A protein surface crowded with lysine and arginine poses a particular chemical problem. These side chains end in positive charges that are comfortable in water, but reach them through flexible hydrocarbon stems. A binder that covers them has to make up for the water it displaces. Here such a surface, largely helical, belongs to a (2Fe-2S) ferredoxin domain-containing protein from Salisediminibacterium, and the binder is an antibody Fv.

Target sequence: MSSRNIEQLNHHLLVCQGKNCRKAGAKSLYKALNKELDSRGLKKQVQTTKTKCLEQCKDKCVVIDYPEGTWYRKRSADDTEEMIDAILEKHPPEDPSLVSHVLNDDGFKKKKKKR

Starting design: VH: QVQLKQSGAELVRPGASVKLSCKASGYTFTDADMNWLKKRPGQGLEWIARILTDDGEVYYNENFKDKATLTAEKSSSNVYMQLSSLTSEDSAVYFCARTYVDEDSDDVDPLDVWGTGTTVTVSS VL: DIVMTQSQKFMSTSGGDRVSITCKTSQNKVDEVAWFQQKPGQSPKLLIYSTSKRYTGVSDRFTGSGSGTEFIFTISYAQSEDLADYFCHQNIYRPQTFGAGTKLELK

Backbone model:
Amino acid sequence: MSSRNIEQLNHHLLVCQGKNCRKAGAKSLYKALNKELDSRGLKKQVQTTKTKCLEQCKDKCVVIDYPEGTWYRKRSADDTEEMIDAILEKHPPEDPSLVSHVLNDDGFKKKKKKR
Amino acid sequence: QVQLKQSGAELVRPGASVKLSCKASGYTFTDADMNWLKKRPGQGLEWIARILTDDGEVYYNENFKDKATLTAEKSSSNVYMQLSSLTSEDSAVYFCARTYVDEDSDDVDPLDVWGTGTTVTVSS
Amino acid sequence: DIVMTQSQKFMSTSGGDRVSITCKTSQNKVDEVAWFQQKPGQSPKLLIYSTSKRYTGVSDRFTGSGSGTEFIFTISYAQSEDLADYFCHQNIYRPQTFGAGTKLELK
């Protein structure tokens, strides 16, 4: 088994597998993400890594997209296609019900509704 | 010994409501979530909803969101399902079934233990 | 919704034969299925989960296999106690969905 070629990676997704996220469907989410990435031929460009609890239980299930630093919330297997589209286009949803935090020059900031 | 004991059969009139119960024993109640399912003769099972026993959050099948309401009572290890505005199409056997979270496995957790079933008959 | 199709509603056995029941999914996105047995007047019993893993206490006469959109449940040596309804289940996508079942009958 060869190591992953890090220089081919465009995204690294951290998928919470803490107890609360697993109760909310995080196991199914992780499987659906990898199945969709495989069907798109993106397994070499997008890595998924299971994490323990990320201490964001109100947001279960959490997925973080790096290097963008976008914190997706309330994700399930049913959201997989839409979320991967947003990740690849580098256009996370504007809705704070779908994204809790974004990374900018000042660090991680809460996603705010624009009015 | 893991058991899910359901309340007894119900004979109800159209337009009424009924509240079904499912009592869990033999395991730590908050280590598993509870599902409710509907079975009519000659038809496959329909999943109604899943309640997270920790915080009471419920995920409903869209087809049942205006029919069923799930609640959980940790102190008694009970899960309840209220069915409203009953019609003859609600006549069925209703099961509760748990999803026990296996922390040591990446496999999706199955409906491993089922309740005894509650028959609801809606008569005119 | 993911549709789980069991095209055979009934199957007959003379006893001692190998019986296979097929479940097809409507989309190549479901990579795990479970199989249940239900006898008249009883609750369903989990036999197989994660496509091929036997639940605790389940006889090794019961096996599961498949991938893609086709999953197969097999009884290697059918016995009279196996006369029941058998159905598949997916719990990857919401709503969870079930096959309509295949009833195994004595010939």
């Amino acid at each position: 088994m060869s190591s992953r070629n890090i220089e081919q990676l465009n995204h690294h997704l951290l998928v919470c597998q803490g107890k609360n996220c697993r109760k909310a469907g995080a196991k199914s989410l992780y499987k659906a993400l990898n199945k969709e990435l495989d069907s798109r031929g993106l397994k070499k460009q997008v890595q998924t890594t299971k994490t323990k609890c990320l201490e964001q239980c109100k947001d279960k299930c959490v997925v973080i997209d790096y290097p963008e630093g976008t914190w997706y919330r309330k994700r399930s297997a049913d959201d997989t296609e839409e979320m991967i589209d947003a990740i690849l286009e580098k256009h996370p949803p504007e809705d704070p019900s779908l994204v809790s935090h974004v990374l900018n020059d000042d660090g991680f900031k809460k996603k705010k509704k624009k009015r | 010994q893991v058991q899910l004991k359901q309340s007894g059969a119900e004979l109800v009139r159209p337009g009424a409501s009924v509240k079904l119960s499912c009592k869990a024993s033999g395991y730590t109640f908050t280590d598993a979530d509870m599902n409710w399912l509907k079975k009519r003769p000659g038809q496959g099972l329909e999943w109604i909803a899943r309640i997270l026993t920790d915080d009471g959050e419920v995920y409903y099948n869209e087809n049942f969101k205006d029919k069923a309401t799930l609640t959980a009572e940790k102190s008694s290890s009970n899960v309840y399902m209220q069915l409203s505005s009953l019609t003859s199409e609600d006549s069925a056997v209703y099961f509760c079934a748990r999803t026990y979270v296996d922390e040591d496995s990446d496999d999706v957790d199955p409906l491993d233990v089922w309740g005894t079933g509650t028959t609801v008959t809606v008569s005119s | 919704d993911i549709v789980m199709t069991q095209s055979q509603k009934f199957m007959s056995t003379s006893g001692g034969d190998r019986v296979s029941i097929t479940c097809k999914t409507s989309q190549n996105k479901v990579d795990e299925v479970a199989w249940f047995q239900q006898k008249p007047g009883q609750s369903p019993k989990l036999l197989i989960y994660s496509t091929s893993k036997r639940y605790t206490g389940v006889s090794d006469r019961f096996t599961g296999s498949g991938s893609g959109t086709e999953f197969i449940f097999t009884i290697s040596y059918a016995q009279s106690e196996d006369l029941a309804d058998y159905f598949c289940h997916q719990n990857i996508y919401r709503p969870q969905t079930f096959g309509a079942g295949t009833k195994l009958e004595l010939k």

Binder residues are labelled heavy or light and numbered sequentially along each chain, not by an antibody convention. All structures and binding effects are model predictions, and experiments might show something different. Each trial is compared with the baseline, the best design up to that point.

## Trial 1: heavy L52F

Heavy L52, in CDR-H2, rests against target A24. With phenylalanine in its place, the design is predicted to bind more weakly, and the substitution is dropped. The ring reaches target K23 and K60 as well as A24, and heavy V101 gains contact with target R22. These additions do not explain the loss, though a rigid ring may fit here less comfortably than leucine.

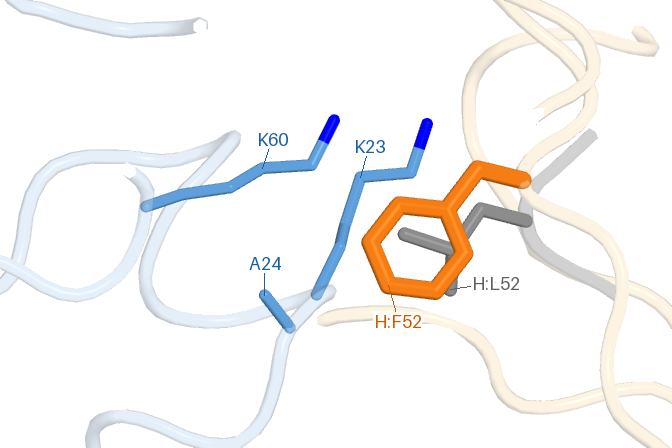
Heavy L52F beside target K23, A24 and K60, with the old side chain gray, the new one orange and target residues blue, as in all the close-ups. Here and below, any dashes link polar atoms that lie close in one sampled model; some don't hold up in repeat predictions, and the text doesn't count them.

## Trial 2: heavy D102N

In CDR-H3, heavy D102 makes a backbone hydrogen bond to target K27. Replacing its acid with an amide leaves computed binding about the same, so the baseline stands. Asparagine keeps the bond, which suggests that the main chain matters more here than the charge.

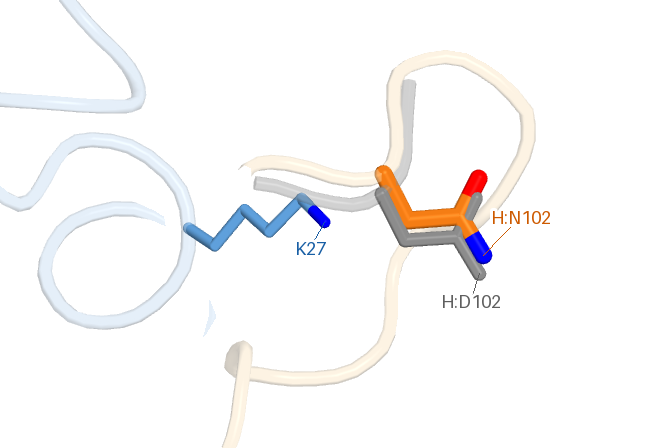
Heavy D102N with target K27.

## Trial 3: light D31F

Light D31, in CDR-L1, only grazes target K31. When it becomes phenylalanine, computed binding goes up, and this design is the new baseline.

The ring lies against target K31, A32 and K35. Elsewhere, heavy L52 reaches target K60 and heavy D106 gains a backbone hydrogen bond to target K31, while heavy V108 leaves target K27 and K31 and light K29 loses its salt bridge to target E81. The likely benefit is that an alanine and the neighbouring lysine stems form a nonpolar patch, which a ring covers better than a short acid can.

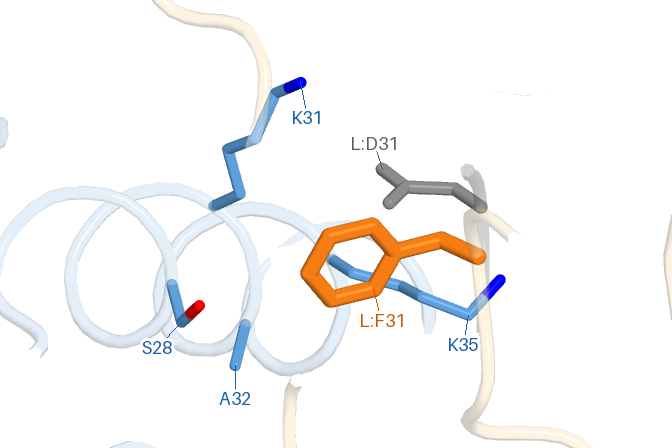
Light D31F with target S28, K31, A32 and K35.

## Trial 4: light I92T

Light I92, in CDR-L3, makes only glancing contact with target S28 and A77. The smaller, more polar threonine is predicted to bind more weakly and is not kept.

Threonine settles against S28, but light F31 loses its hold on target K31, A32 and K35. Light V30 moves against K31 and A32, and heavy V108 returns to K31, apparently without compensating. Isoleucine may therefore help by supporting the neighbouring loop.

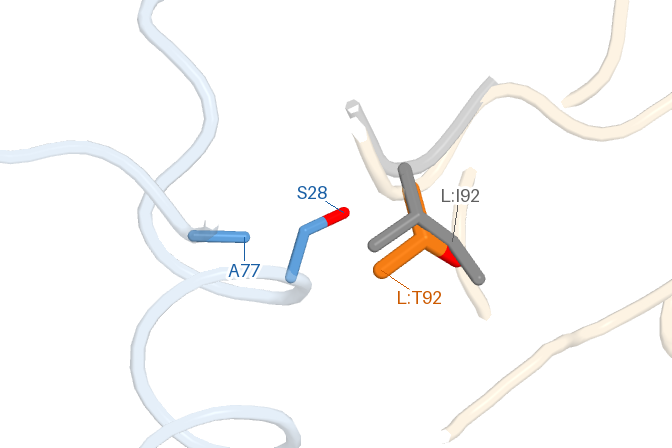
Light I92T with target S28 and A77.

## Trial 5: heavy V101L

Heavy V101, in CDR-H3, sits against target K23. Lengthened to leucine, it gives a design that is predicted to bind more tightly, and the substitution joins light D31F in the baseline.

Leucine spans target K19, R22 and K23, and heavy E103 gains a salt bridge to K19. Meanwhile K23 loses its packing with heavy L52 and D54 and its hydrogen bond with heavy T53. The extra reach probably outweighs these losses by covering more hydrocarbon stem while leaving the charged tips free to pair.

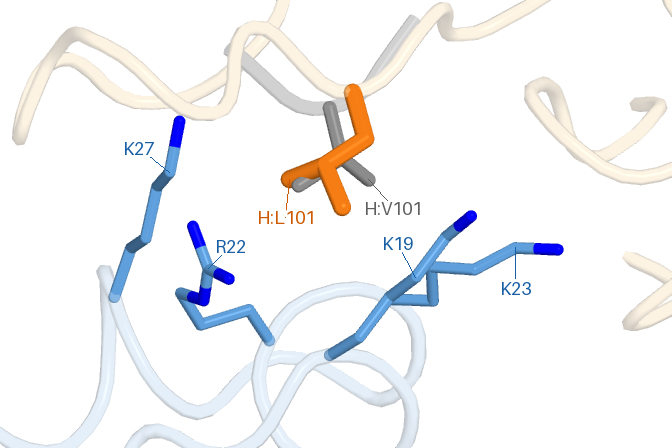
Heavy V101L with target K19, R22, K23 and K27.

## Trial 6: heavy S105I

Heavy S105, also in CDR-H3, forms a backbone hydrogen bond with target K27. Computed binding goes down with isoleucine, so serine stays. The backbone bond survives, although the salt bridge from heavy E103 to target K19 disappears. Isoleucine finds no new packing partner, and a greasy side chain may be a poor fit in this acidic loop.

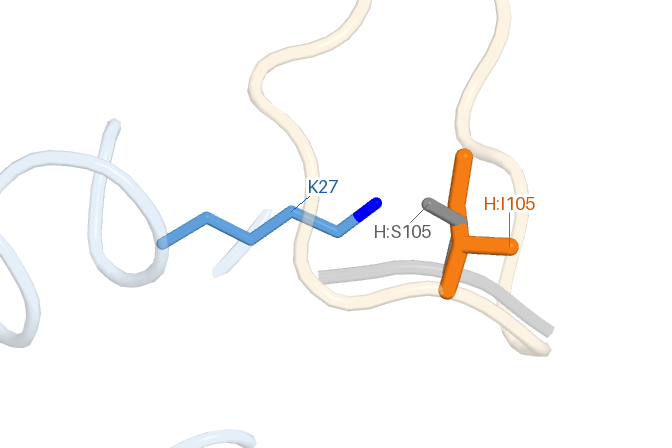
Heavy S105I with target K27.

## Trial 7: heavy D55Y

Heavy D55, in CDR-H2, forms a salt bridge with target K60. Tyrosine here makes little difference to computed binding and is not adopted. It gives up the bridge and merely brushes target N20. The ion pair seems dispensable, perhaps because heavy E57 also serves K60.

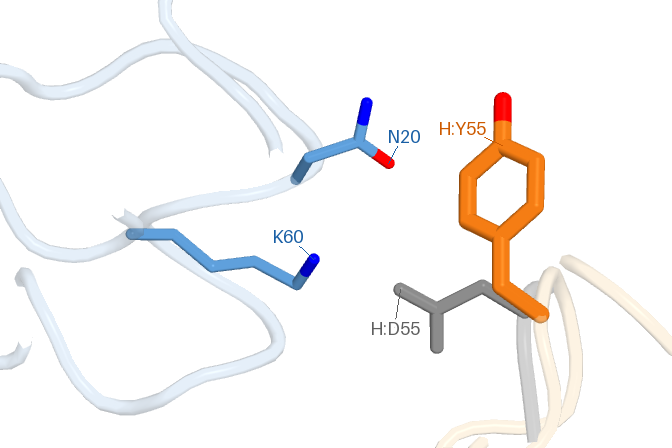
Heavy D55Y with target N20 and K60.

## Trial 8: heavy D54G

The adjacent heavy D54 pairs with the charge of target K23. Removing its side chain leaves predicted binding essentially level, and the baseline is unchanged. Glycine makes no lasting contact with the target. The lost bridge may be worth little more than the cost of taking its charges out of water.

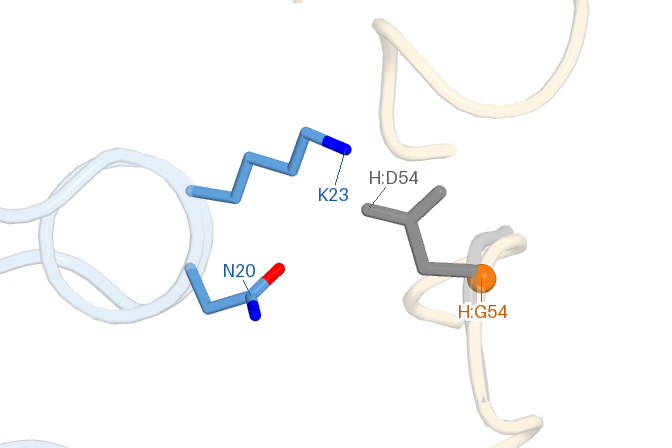
Heavy D54G with target N20 and K23.

## Trial 9: heavy D102Q

Heavy D102, with its backbone bond to target K27, now becomes glutamine. Computed binding holds roughly steady, and aspartate is retained. The bond persists, as it does with asparagine. Salt bridges from heavy E103 to target K19 and from heavy D107 to target K31 vanish at no evident cost, so losing the former is unlikely to explain trial 6 alone.

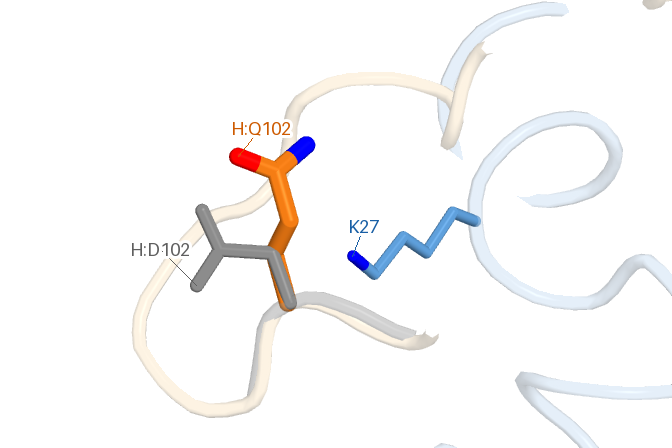
Heavy D102Q with target K27.

## Trial 10: light E32K

Light E32, in CDR-L1, makes a salt bridge with target K31. With the charge reversed, the design is predicted to bind more weakly, and glutamate stays.

The new lysine finds no stable partner on the target, and heavy D107 also loses its bridge to K31. Since that second loss is tolerated in trial 9, the likelier cause is the exchange of attraction for repulsion at light position 32.

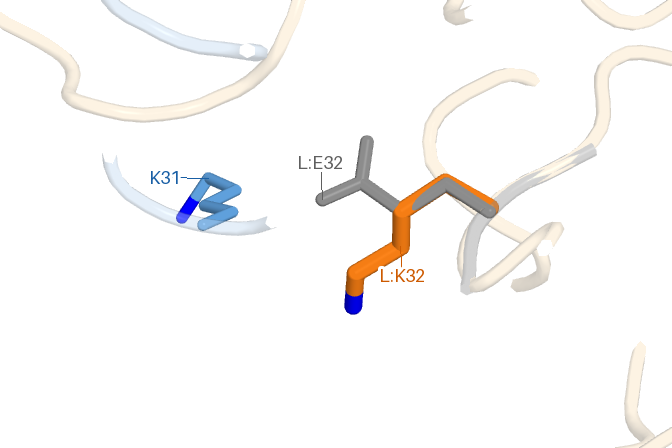
Light E32K with target K31.

## Trial 11: heavy S105T

Threonine adds a methyl group to heavy S105, whose backbone bonds to target K27. No clear change in computed binding follows, and the baseline stands. The bond remains, while heavy D107 loses its bridge to target K31. Threonine branches as isoleucine does, so size or greasiness is a better explanation for trial 6 than branching.

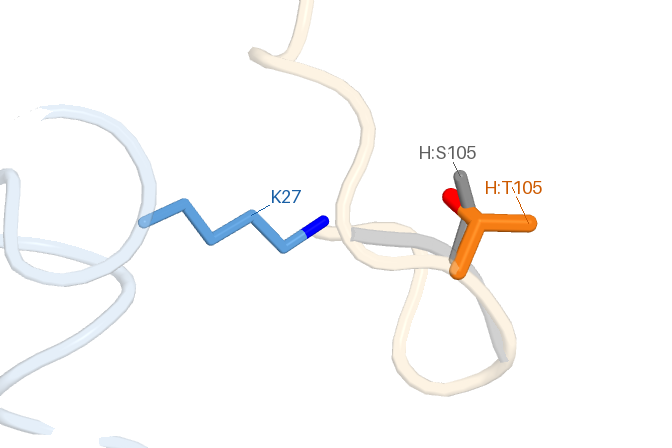
Heavy S105T with target K27.

## Trial 12: heavy S105N

The same serine, hydrogen-bonded to target K27, is next replaced by asparagine. This design is predicted to bind about as tightly as the baseline and is not carried forward. Again the backbone bond holds. Taken together, the variants suggest that this position accepts modest polar side chains.

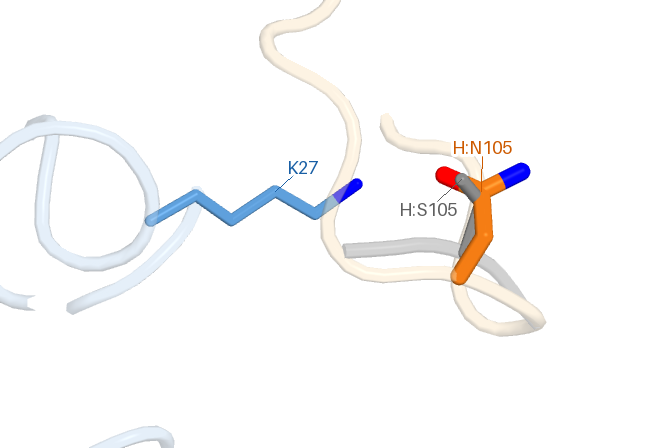
Heavy S105N with target K27.

## Trial 13: light F31I

Light F31 covers target K31, A32 and K35. Exchanging it for isoleucine leaves computed binding much as it is, so phenylalanine remains.

Isoleucine contacts K31 and K35 but not A32. Heavy V108 regains target K27 and K31, and light N28 hydrogen-bonds to K35, while heavy D106 and D107 lose their bonds to K31. The patch appears to need nonpolar bulk, which does not have to be aromatic.

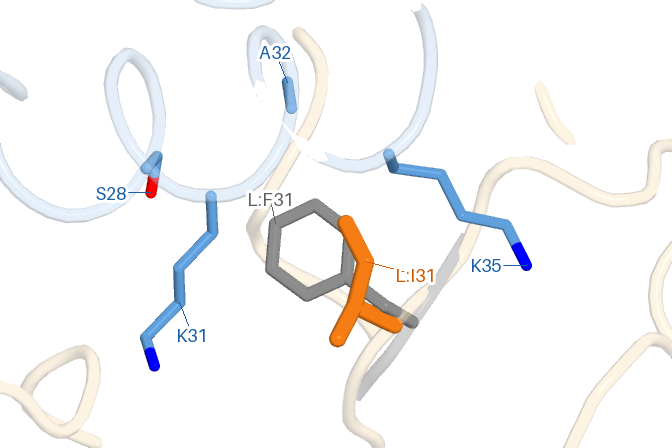
Light F31I with target S28, K31, A32 and K35.

## Trial 14: heavy T53P

Heavy T53, in CDR-H2, is by now only just in touch with target K23. With proline, computed binding goes up, and the substitution enters the baseline.

Proline itself has no persistent target contact. Heavy R50 gains a hydrogen bond to the backbone of target A24 as light R94 loses one, and heavy D33 gives up its salt bridge to K23. These exchanges do not explain the gain. Proline restricts the backbone and may hold the loop in a suitable shape.

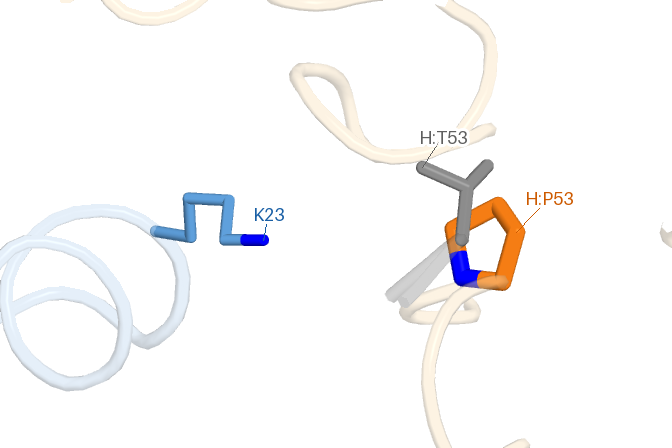
Heavy T53P with target K23.

## What this target wants

The best design combines light D31F, heavy V101L and heavy T53P. It is predicted to bind far more tightly than the start, and its interface is modelled with confidence.

Final design: VH: QVQLKQSGAELVRPGASVKLSCKASGYTFTDADMNWLKKRPGQGLEWIARILPDDGEVYYNENFKDKATLTAEKSSSNVYMQLSSLTSEDSAVYFCARTYLDEDSDDVDPLDVWGTGTTVTVSS VL: DIVMTQSQKFMSTSGGDRVSITCKTSQNKVFEVAWFQQKPGQSPKLLIYSTSKRYTGVSDRFTGSGSGTEFIFTISYAQSEDLADYFCHQNIYRPQTFGAGTKLELK

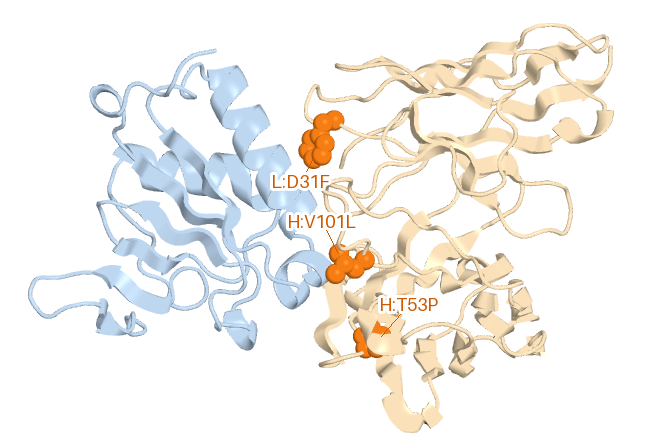
The whole final complex, with the target pale blue, the binder pale orange and side chains that differ from the start as orange spheres.

The predictions favor nonpolar cover for the stems of the target's basic residues: leucine at heavy 101 over K19, R22 and K23, and phenylalanine or isoleucine at light 31 against K31 and K35. They also favor residues that may support the loops, namely proline at heavy 53 and isoleucine at light 92.

Acids supply partners for the charged tips. Light E32, facing target K31, is worth keeping, whereas the charges at heavy 54, 55 and 102 can each be removed singly with little predicted effect. Heavy 102 and 105 hold target K27 through backbone bonds and accept several polar side chains. Heavy D31, E57, E103, D106 and D109 also form salt bridges, but their importance is untested.

The substitutions to avoid, by these predictions, are a positive charge at light 32, phenylalanine for leucine at heavy 52, threonine at light 92, and a bulky hydrophobic residue such as isoleucine at heavy 105.